How does a small helical protein hold on to a surface that is both greasy and strongly acidic? The target, an acyl carrier protein from Sphingomonadaceae, presents leucine, valine and methionine side chains among aspartates and glutamates, and covering such carboxylates takes away the water that stabilises them.

The target's sequence is: MNDIAERVIKIVIEHMGVYPDKVTPEANFLDDLGGDSLDVVELVMALEDEFGITIPDADVDKIGTVQDAIRYVEAAKAG

The starting design, a 75-residue minibinder, is: VLARLRLIFDFFERAVEAEISGERRRRAIDRGREVIERAMAEARAMRPDASAEEIMRFLLRVIEELRRVRREFAQ

Computed backbone of the complex, before any changes:
């Protein structure tokens, strides 16, 4: 059974280069996972590609944690 | 593609502003702007039927170029 959360977490692990146990819903990409703004953009692009969605500039700023990314993808998948 | 390149540059500027100051910041942004302008020219020359995967790889290459710029000037 594929789950949006599982797929998002996999992408985060691959693109941030962190141990899987660091990728918790509360983990902040910048504060907790060692990313910078370019890493966030790269992650967003990977999510757009994986799920076939478009994430506008204004919404990228709202994606600070793993859970934020999961929620955004879940909300956007209907579109 | 051009809109995404603008997004990438905006976030590059944010990363530079967070880590680099003074003249090095200005030089890094100028160098990154050159990368983006070249990337936009490449995007305009791209085949109209380029695949989503091809576009994705192109954009990721541009991000990597900008990472190298940031590393160069962060010192």
């Amino acid at each position: 059974m594929n789950d949006i959360a599982e797929r998002v977490i996999k992408i985060v692990i691959e693109h941030m280069g962190v141990y899987p146990d660091k990728v918790t819903p509360e983990a902040n990409f910048l504060d907790d996972l060692g990313g910078d703004s370019l890493d966030v953009v790269e992650l967003v692009m990977a999510l757009e590609d994986e799920f076939g969605i478009t994430i506008p500039d204004a919404d990228v700023d709202k994606i600070g944690t793993v859970q934020d990314a999961i929620r955004y993808v879940e909300a956007a998948k209907a579109g | 593609v051009l809109a995404r390149l603008r997004l990438i540059f905006d976030f590059f500027e944010r990363a530079v502003e967070a880590e680099i100051s003074g003249e090095r910041r200005r030089r890094a942004i100028d160098r990154g702007r050159e990368v983006i302008e070249r990337a936009m020219a490449e995007a305009r020359a791209m085949r109209p039927d380029a695949s989503a995967e091809e576009i994705m790889r192109f954009l990721l290459r541009v991000i990597e170029e900008l990472r190298r710029v940031r590393r160069e000037f962060a010192q």

Every structure and outcome here reflects a computed view of the interface, not a laboratory measurement.

At the start, the binder's first helix sets Leu7, Phe11 and Phe12 against the target, flanked by Arg4 and Arg14. Its third helix contributes Met56, Leu59, Leu60 and Ile63, followed by Arg67 and Arg70. Each step mutates the incumbent, the best binder so far, and is judged against it.

Is Phe11→Tyr/Leu59→Phe/Leu66→Met positive, negative or null for predicted affinity? Negative, most likely. In the incumbent, Phe11 rests on the target's Ser37, Val41 and Val60, Leu59 lies against its Met45, and Leu66 grazes its Leu38. The variant cannot be placed reliably, so its contacts are unknown. A hydroxyl beside the valines or a ring beside the methionine may fit poorly, but the mutations cannot be separated. The starting design stays.

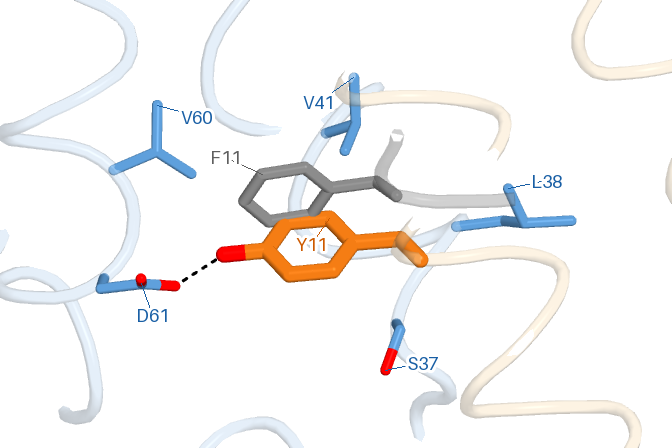
Phe11→Tyr is shown near target Ser37, Val41 and Val60, with the old side chain gray, the new one orange and target residues blue. These views use one predicted model apiece and draw its polar contacts as dashes; a bond that most other predictions lack is treated as absent in the text.

Is the design expected to be a worse binder after Leu7→Ile/Phe11→Trp/Met56→Phe/Ile63→Asp? Yes, it is predicted to bind far worse, and the mutations are dropped. Binder Ile63 normally sits against target Glu42 and Met45, so aspartate would replace nonpolar packing with a negative charge beside another. Tryptophan might also crowd the space that binder Phe11 occupies. Both are inferences, since no dependable bound arrangement emerges.

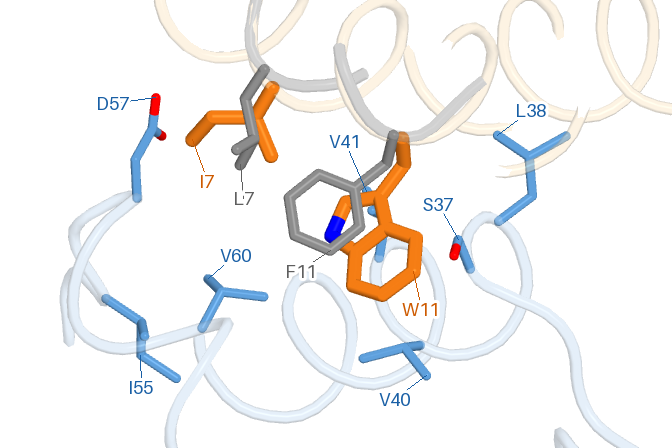
Phe11→Trp and Leu7→Ile are laid onto the incumbent's pose near target Ser37, Val41, Asp57 and Val60.

Should the Arg4→Ala/Leu7→Arg/Phe12→Trp/Leu66→Trp variant bind more tightly or more loosely than the incumbent? Much more loosely, by prediction, so it is set aside. Alanine cannot keep binder Arg4's salt bridge to target Glu48, and both tryptophans would need room around target Leu38. The binder's new Arg7 could in principle pair with target Asp57, but the modelled complex is too uncertain to show it.

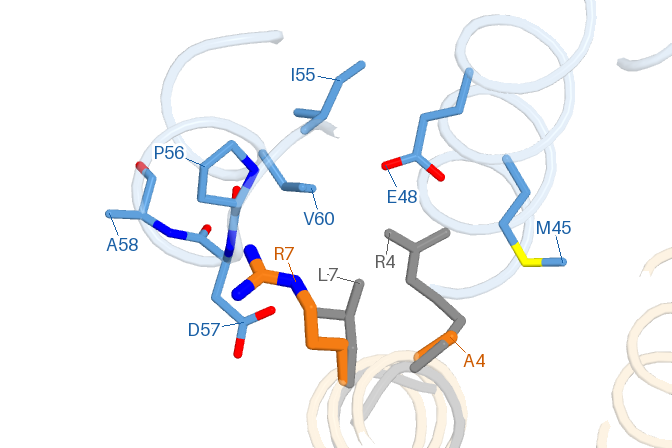
Leu7→Arg and Arg4→Ala are overlaid on the incumbent's pose beside target Met45, Glu48 and Asp57.

Does Phe11→Met/Ala15→Ser impair binding? No, it improves predicted binding, and both mutations carry forward. Binder Met11 keeps the ring's contacts with target Ser37 and Val41 while giving up Val60. Where binder Ala15 only brushes target Ser37, Ser15 settles against target Asp36, and binder Leu7 now reaches target Val41. A flexible methionine and a small polar serine may let the helix seat more closely, though neither earns the credit alone.

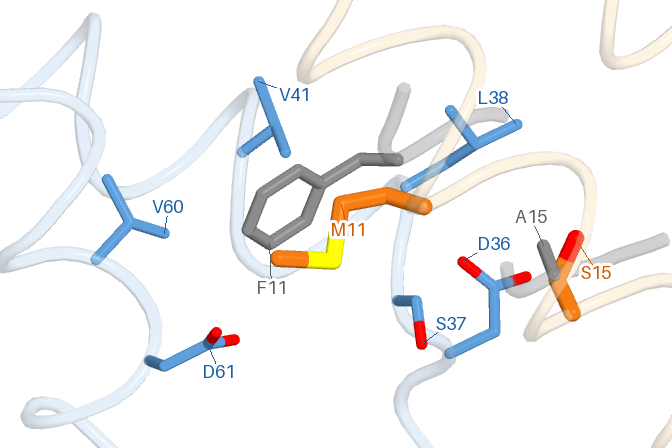
Phe11→Met and Ala15→Ser appear with target Asp36, Ser37, Val41 and Val60.

Would you expect Leu7→Phe/Ala18→Pro/Arg47→Pro/Met56→Arg to destabilise the complex? No, its computed stability stays about the same, and the incumbent remains. Binder Phe7 adds target Val60 to leucine's contacts with Val41 and Asp57. Binder Arg56 forms a salt bridge with target Asp49 but leaves Met45, and neither proline holds a target contact. Elsewhere, binder Glu19 loses its like-charge approach to target Asp36, and binder Ile63 its packing against target Glu42. Gains and losses may cancel.

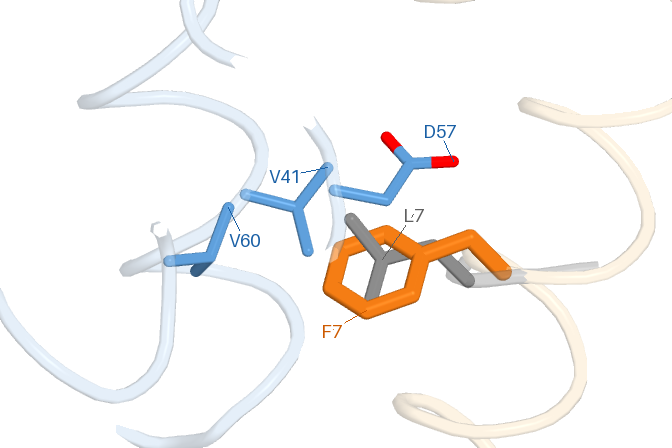
Leu7→Phe is drawn with target Val41, Asp57 and Val60.

How would you rate Leu7→Met/Met11→Ile/Arg14→Lys/Arg70→Ala for affinity: positive, negative or null? Strongly negative, the prediction says, and nothing is kept. The variant has no well-defined position on the target. Alanine removes binder Arg70's salt bridge to target Asp36, and lysine may not reproduce binder Arg14's pairing with target Asp61. Isoleucine, branched near the backbone, may also fit less readily than binder Met11.

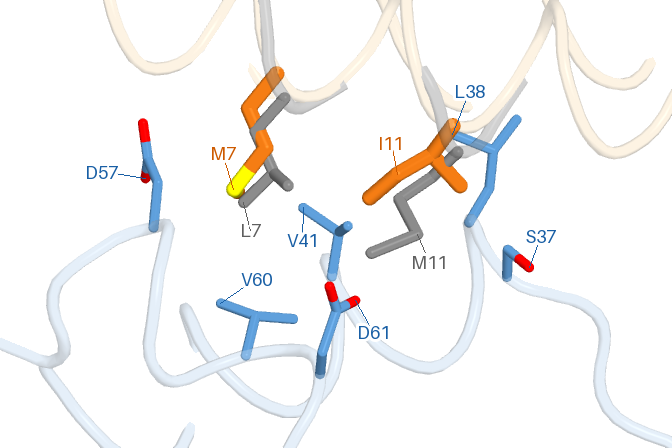
Met11→Ile and Leu7→Met are shown near target Ser37, Val41 and Asp57.

Does Met11→Trp/Glu19→Tyr/Arg67→Trp/Arg70→Tyr make a worse binder than the incumbent? Yes, modelled binding is far worse, and the incumbent stands. Binder Arg67 pairs with target Asp39 and Glu42, and binder Arg70 with target Asp36; neutral aromatic rings cannot replace those charges. Any relief from removing binder Glu19's charge near that same aspartate seems outweighed, although there is no trustworthy structure to inspect.

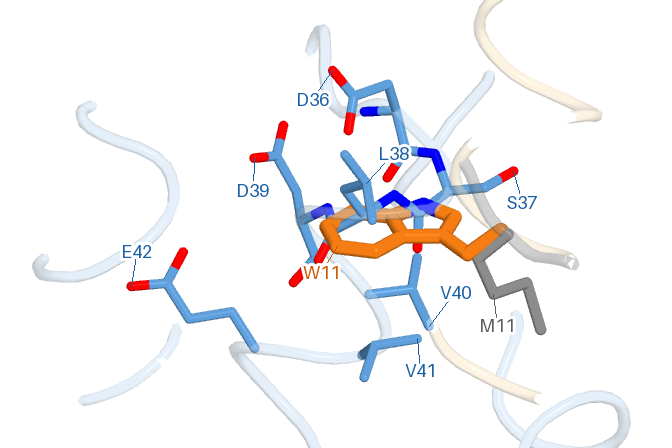
Met11→Trp is placed on the incumbent's pose near target Ser37, Leu38 and Val41.

Can you tell whether Leu7→Phe/Phe12→Tyr/Met56→Leu/Leu59→Tyr makes binding tighter or looser? Tighter, according to the prediction, and this variant becomes the incumbent. Binder Phe7 again adds target Val60. The others keep their partners: binder Tyr12 on target Leu38, binder Leu56 on target Met45 and Asp49, and binder Tyr59 on that same methionine, which binder Leu60 now leaves. Fuller coverage of the valines is a plausible benefit, but Phe7 has already appeared in a neutral step, so its companions seem to matter.

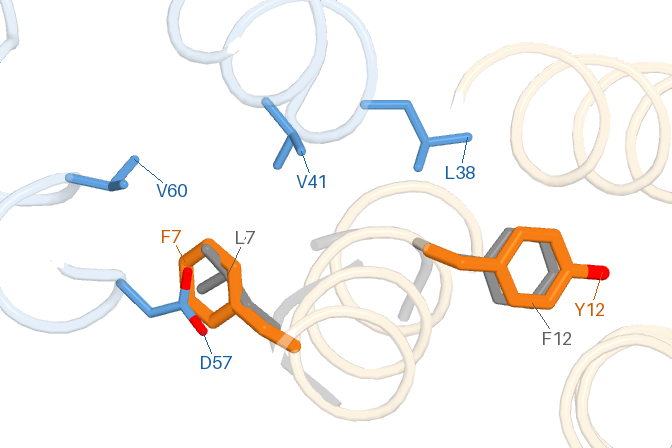
Leu7→Phe and Phe12→Tyr appear beside target Leu38, Val41, Asp57 and Val60.

Is binding impaired by Glu53→Gly/Glu72→Arg/Phe73→Ala? No, it is predicted to improve, and all three mutations are kept. None of these third-helix positions touches the target steadily, before or after, although binder Leu66 now packs against target Leu38. The binder's net charge becomes more positive, which may suit an acidic partner, but direct contacts of the mutated residues do not explain the gain.

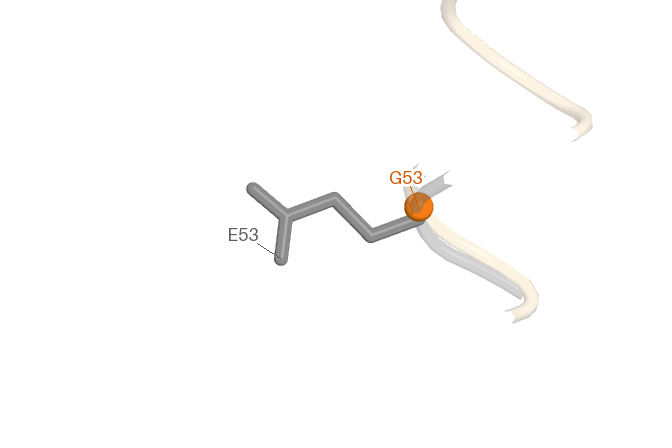
Glu53→Gly is shown with no target residue close enough to draw.

Is Arg26→Ala/Glu34→Arg/Ala45→Arg likely to destabilise the complex? No, predicted stability is essentially unchanged, so the incumbent is retained. All three positions lie on the binder's second helix, with no lasting target contact in either version. This step also adds positive charge, which suggests that net charge alone is not enough.

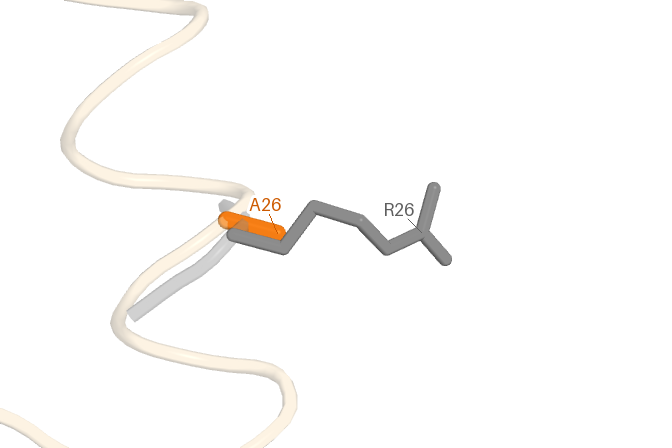
Arg26→Ala is pictured without target residues, none being nearby.

Would you call Ile8→His/Glu19→Asp/Leu56→Phe/Arg67→Ile positive, negative or null for affinity? Strongly negative, as computed, and it is discarded. No convincing complex is found. Isoleucine forfeits binder Arg67's salt bridges to target Asp39 and Glu42, while histidine puts a polar ring where binder Ile8 skims target Leu38 and Val41. Binder Asp19 stays negative, and Phe56 adds bulk near target Met45. Losing the arginine is a reasonable suspect, since its tryptophan replacement also accompanies a large decline.

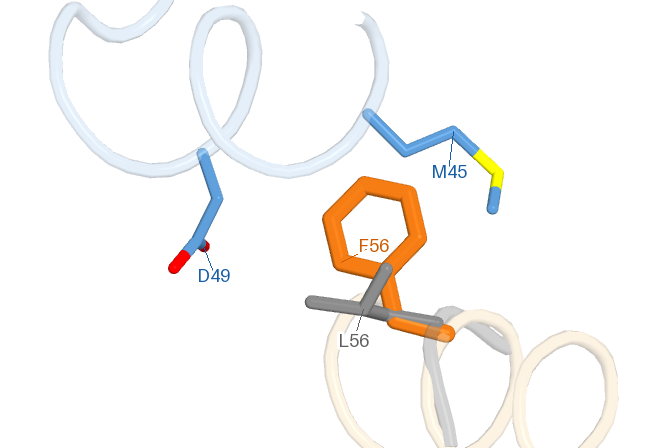
Leu56→Phe is superimposed on the incumbent's pose beside target Met45 and Asp49.

Is the binder any worse after Arg26→Ala/Ala45→Arg/Arg57→Asp? No, it is expected to bind about the same, and the mutations are not adopted. Neither the old nor the new side chains engage the target consistently. Even on the binder's third helix, an added acid seems tolerable at a position outside the interface.

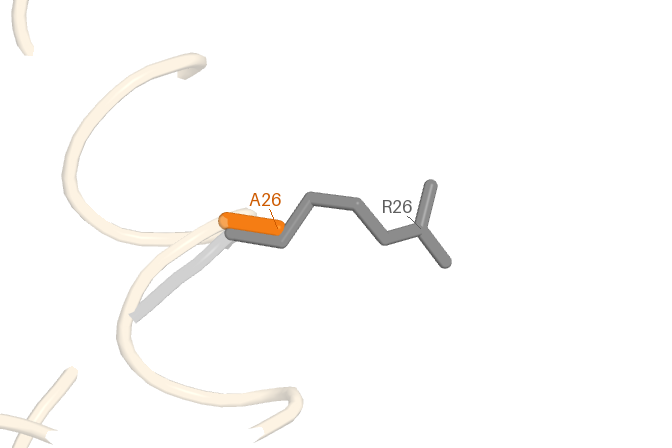
Arg26→Ala is seen in close-up, with no target residue within drawing range.

Will the Arg4→Phe/Phe7→Tyr/Ser15→Asn/Leu66→Ser variant hold the target more tightly or more loosely? Far more loosely in the prediction, leaving the incumbent in place. By now binder Arg4 lies along target Met45, pairs with its Glu48 and Asp57, and hydrogen-bonds to its Ile55 backbone. Phenylalanine can do none of that polar work. The other mutations add a hydroxyl by the target's valines, enlarge the residue beside its Asp36 and Ser37, and withdraw a nonpolar partner from its Leu38. With the variant's placement unresolved, their shares of the loss are unknown.

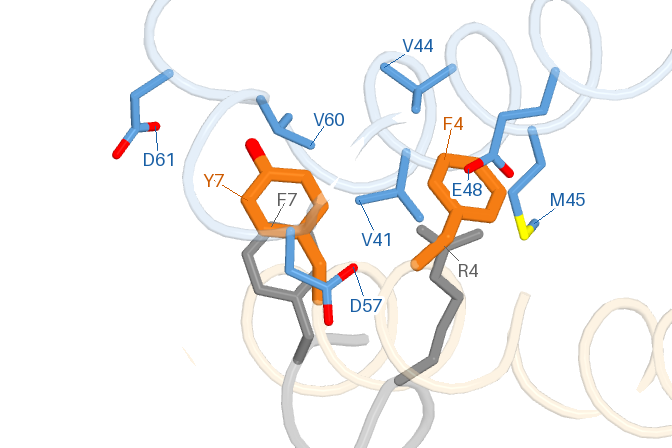
Arg4→Phe and Phe7→Tyr are laid onto the incumbent's pose near target Val41, Met45, Glu48, Asp57 and Val60.

Do you expect Asp30→Glu/Ile36→Val/Ala50→Leu to destabilise the complex? No, modelled stability stays much the same, and the incumbent continues. The first two are conservative mutations in the binder's second helix, and the third falls in a loop. None creates or removes a steady target contact, which fits the outcome.

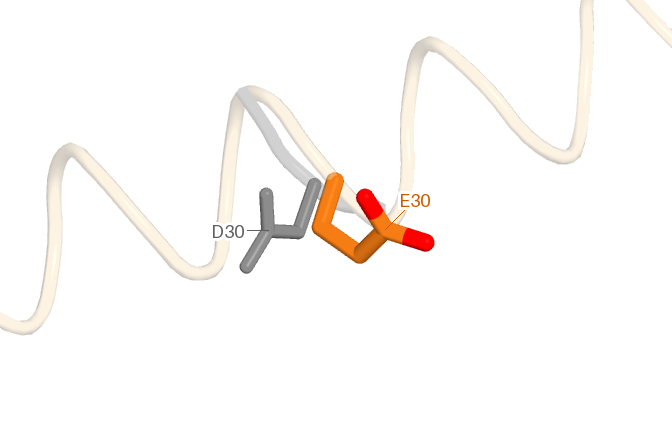
Asp30→Glu is displayed with no target residue near enough to include.

Does Arg14→Ser/Leu60→Val/Leu66→Phe/Arg70→Glu rate as positive, negative or null? Strongly negative for predicted affinity, so it is rejected. Serine gives up binder Arg14's salt bridge to target Asp61, and binder Glu70 would repel the target Asp36 that arginine attracts. The leucines against target Glu42 and Leu38 are replaced as well. The charge changes offer the simplest explanation, but the variant's binding geometry is too uncertain to confirm it.

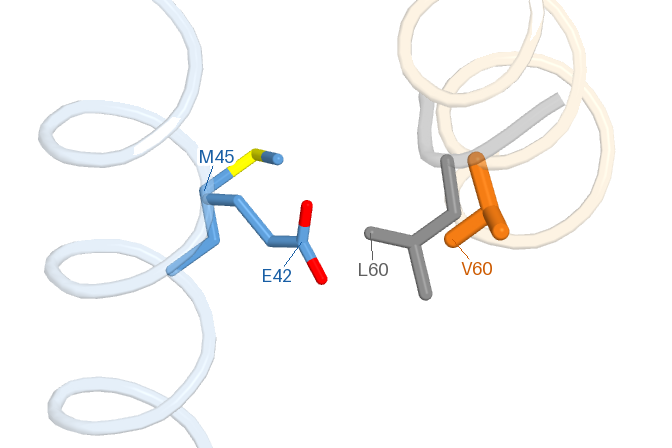
Leu60→Val is overlaid on the incumbent's pose next to target Glu42 and Met45.

And is Phe7→Leu/Ile8→Leu/Arg14→Leu/Glu19→Trp positive, negative or null for affinity? It is predicted to be strongly negative, and the incumbent holds. Binder Leu8 packs on target Leu38 and Val41, which isoleucine only skims, but binder Leu7 loses target Val41. Binder Leu14 trades the salt bridge with target Asp61 for a glancing touch on Ser37, and binder Trp19 hardly meets target Asp36. The added packing and removed repulsion apparently cannot make up for the lost ring and ion pair.

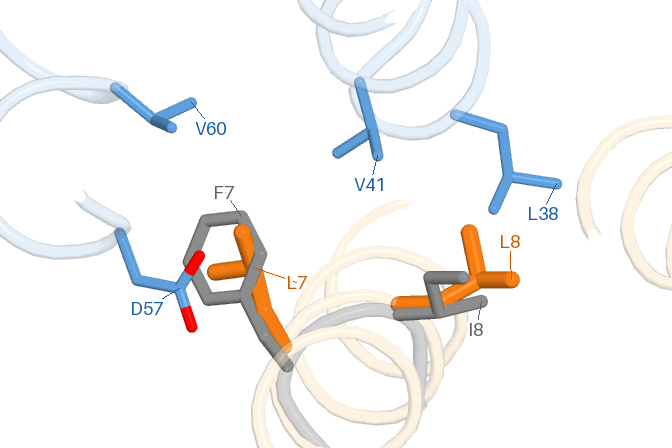
Phe7→Leu and Ile8→Leu are drawn with target Leu38, Val41, Asp57 and Val60.

Is the Val1→Met/Gly22→Pro/Arg47→Pro/Ala50→Leu variant a worse binder than the incumbent? No, it is predicted to bind better, and it takes over. Binder position 22 is in the second helix and the rest are in loops, all without steady target contacts before or after, so the interface offers no explanation. Prolines may stiffen the fold, but Arg47→Pro and Ala50→Leu each appear in neutral steps too, and no mutation is isolated.

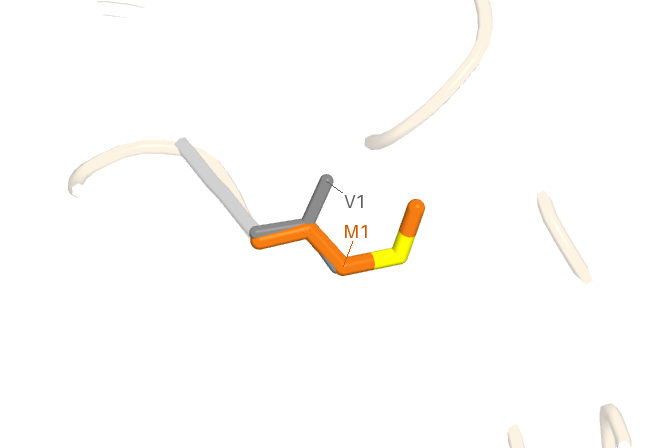
Val1→Met is shown with no target residue close enough to appear.

The best design overall is this last incumbent: MLARLRFIFDMYERSVEAEISPERRRRAIDRGREVIERAMAEARAMPPDLSAGEILRFYLRVIEELRRVRRRAAQ

It carries the mutations of all four accepted steps, has a confidently modelled interface, and is predicted to bind far better than the start.

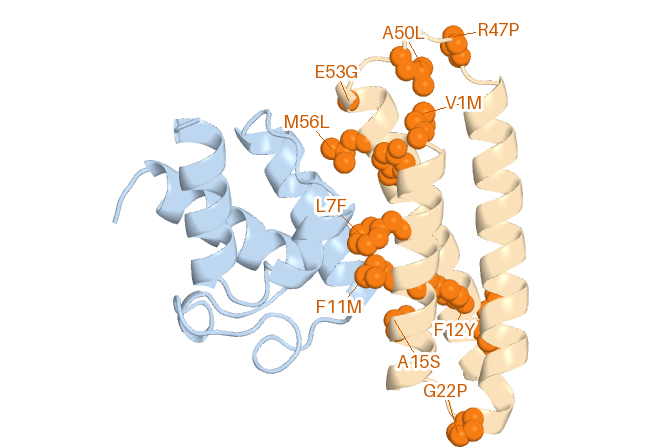
The final complex shows the target in pale blue and the binder in pale orange, with side chains that differ from the start as orange spheres.

The predictions favour a nonpolar centre bordered by arginines. In the centre, the binder's aromatic Phe7 covers target Val41 and Val60, its flexible Met11 meets target Ser37 and Val41, and its small Ser15 fits beside target Asp36. Binder Tyr12 and Leu66 cover target Leu38, binder Leu56 and Tyr59 cover target Met45, and the binder's aliphatic Leu60 and Ile63 lie along target Glu42. Around the edge, binder Arg4 pairs with target Glu48 and Asp57, Arg14 with target Asp61, Arg67 with target Asp39 and Glu42, and Arg70 with target Asp36.

Every step that replaces one of those four arginines fares far worse in prediction, always in the company of other mutations. With the same caveat, the predictions discourage acids at binder positions 63 and 70, tyrosine, tryptophan or isoleucine at 11, and replacing the leucine at 66. They favour keeping the charged border, refining the fit of the packing residues, and exploring positions outside the interface, where mutations tend to be neutral or helpful.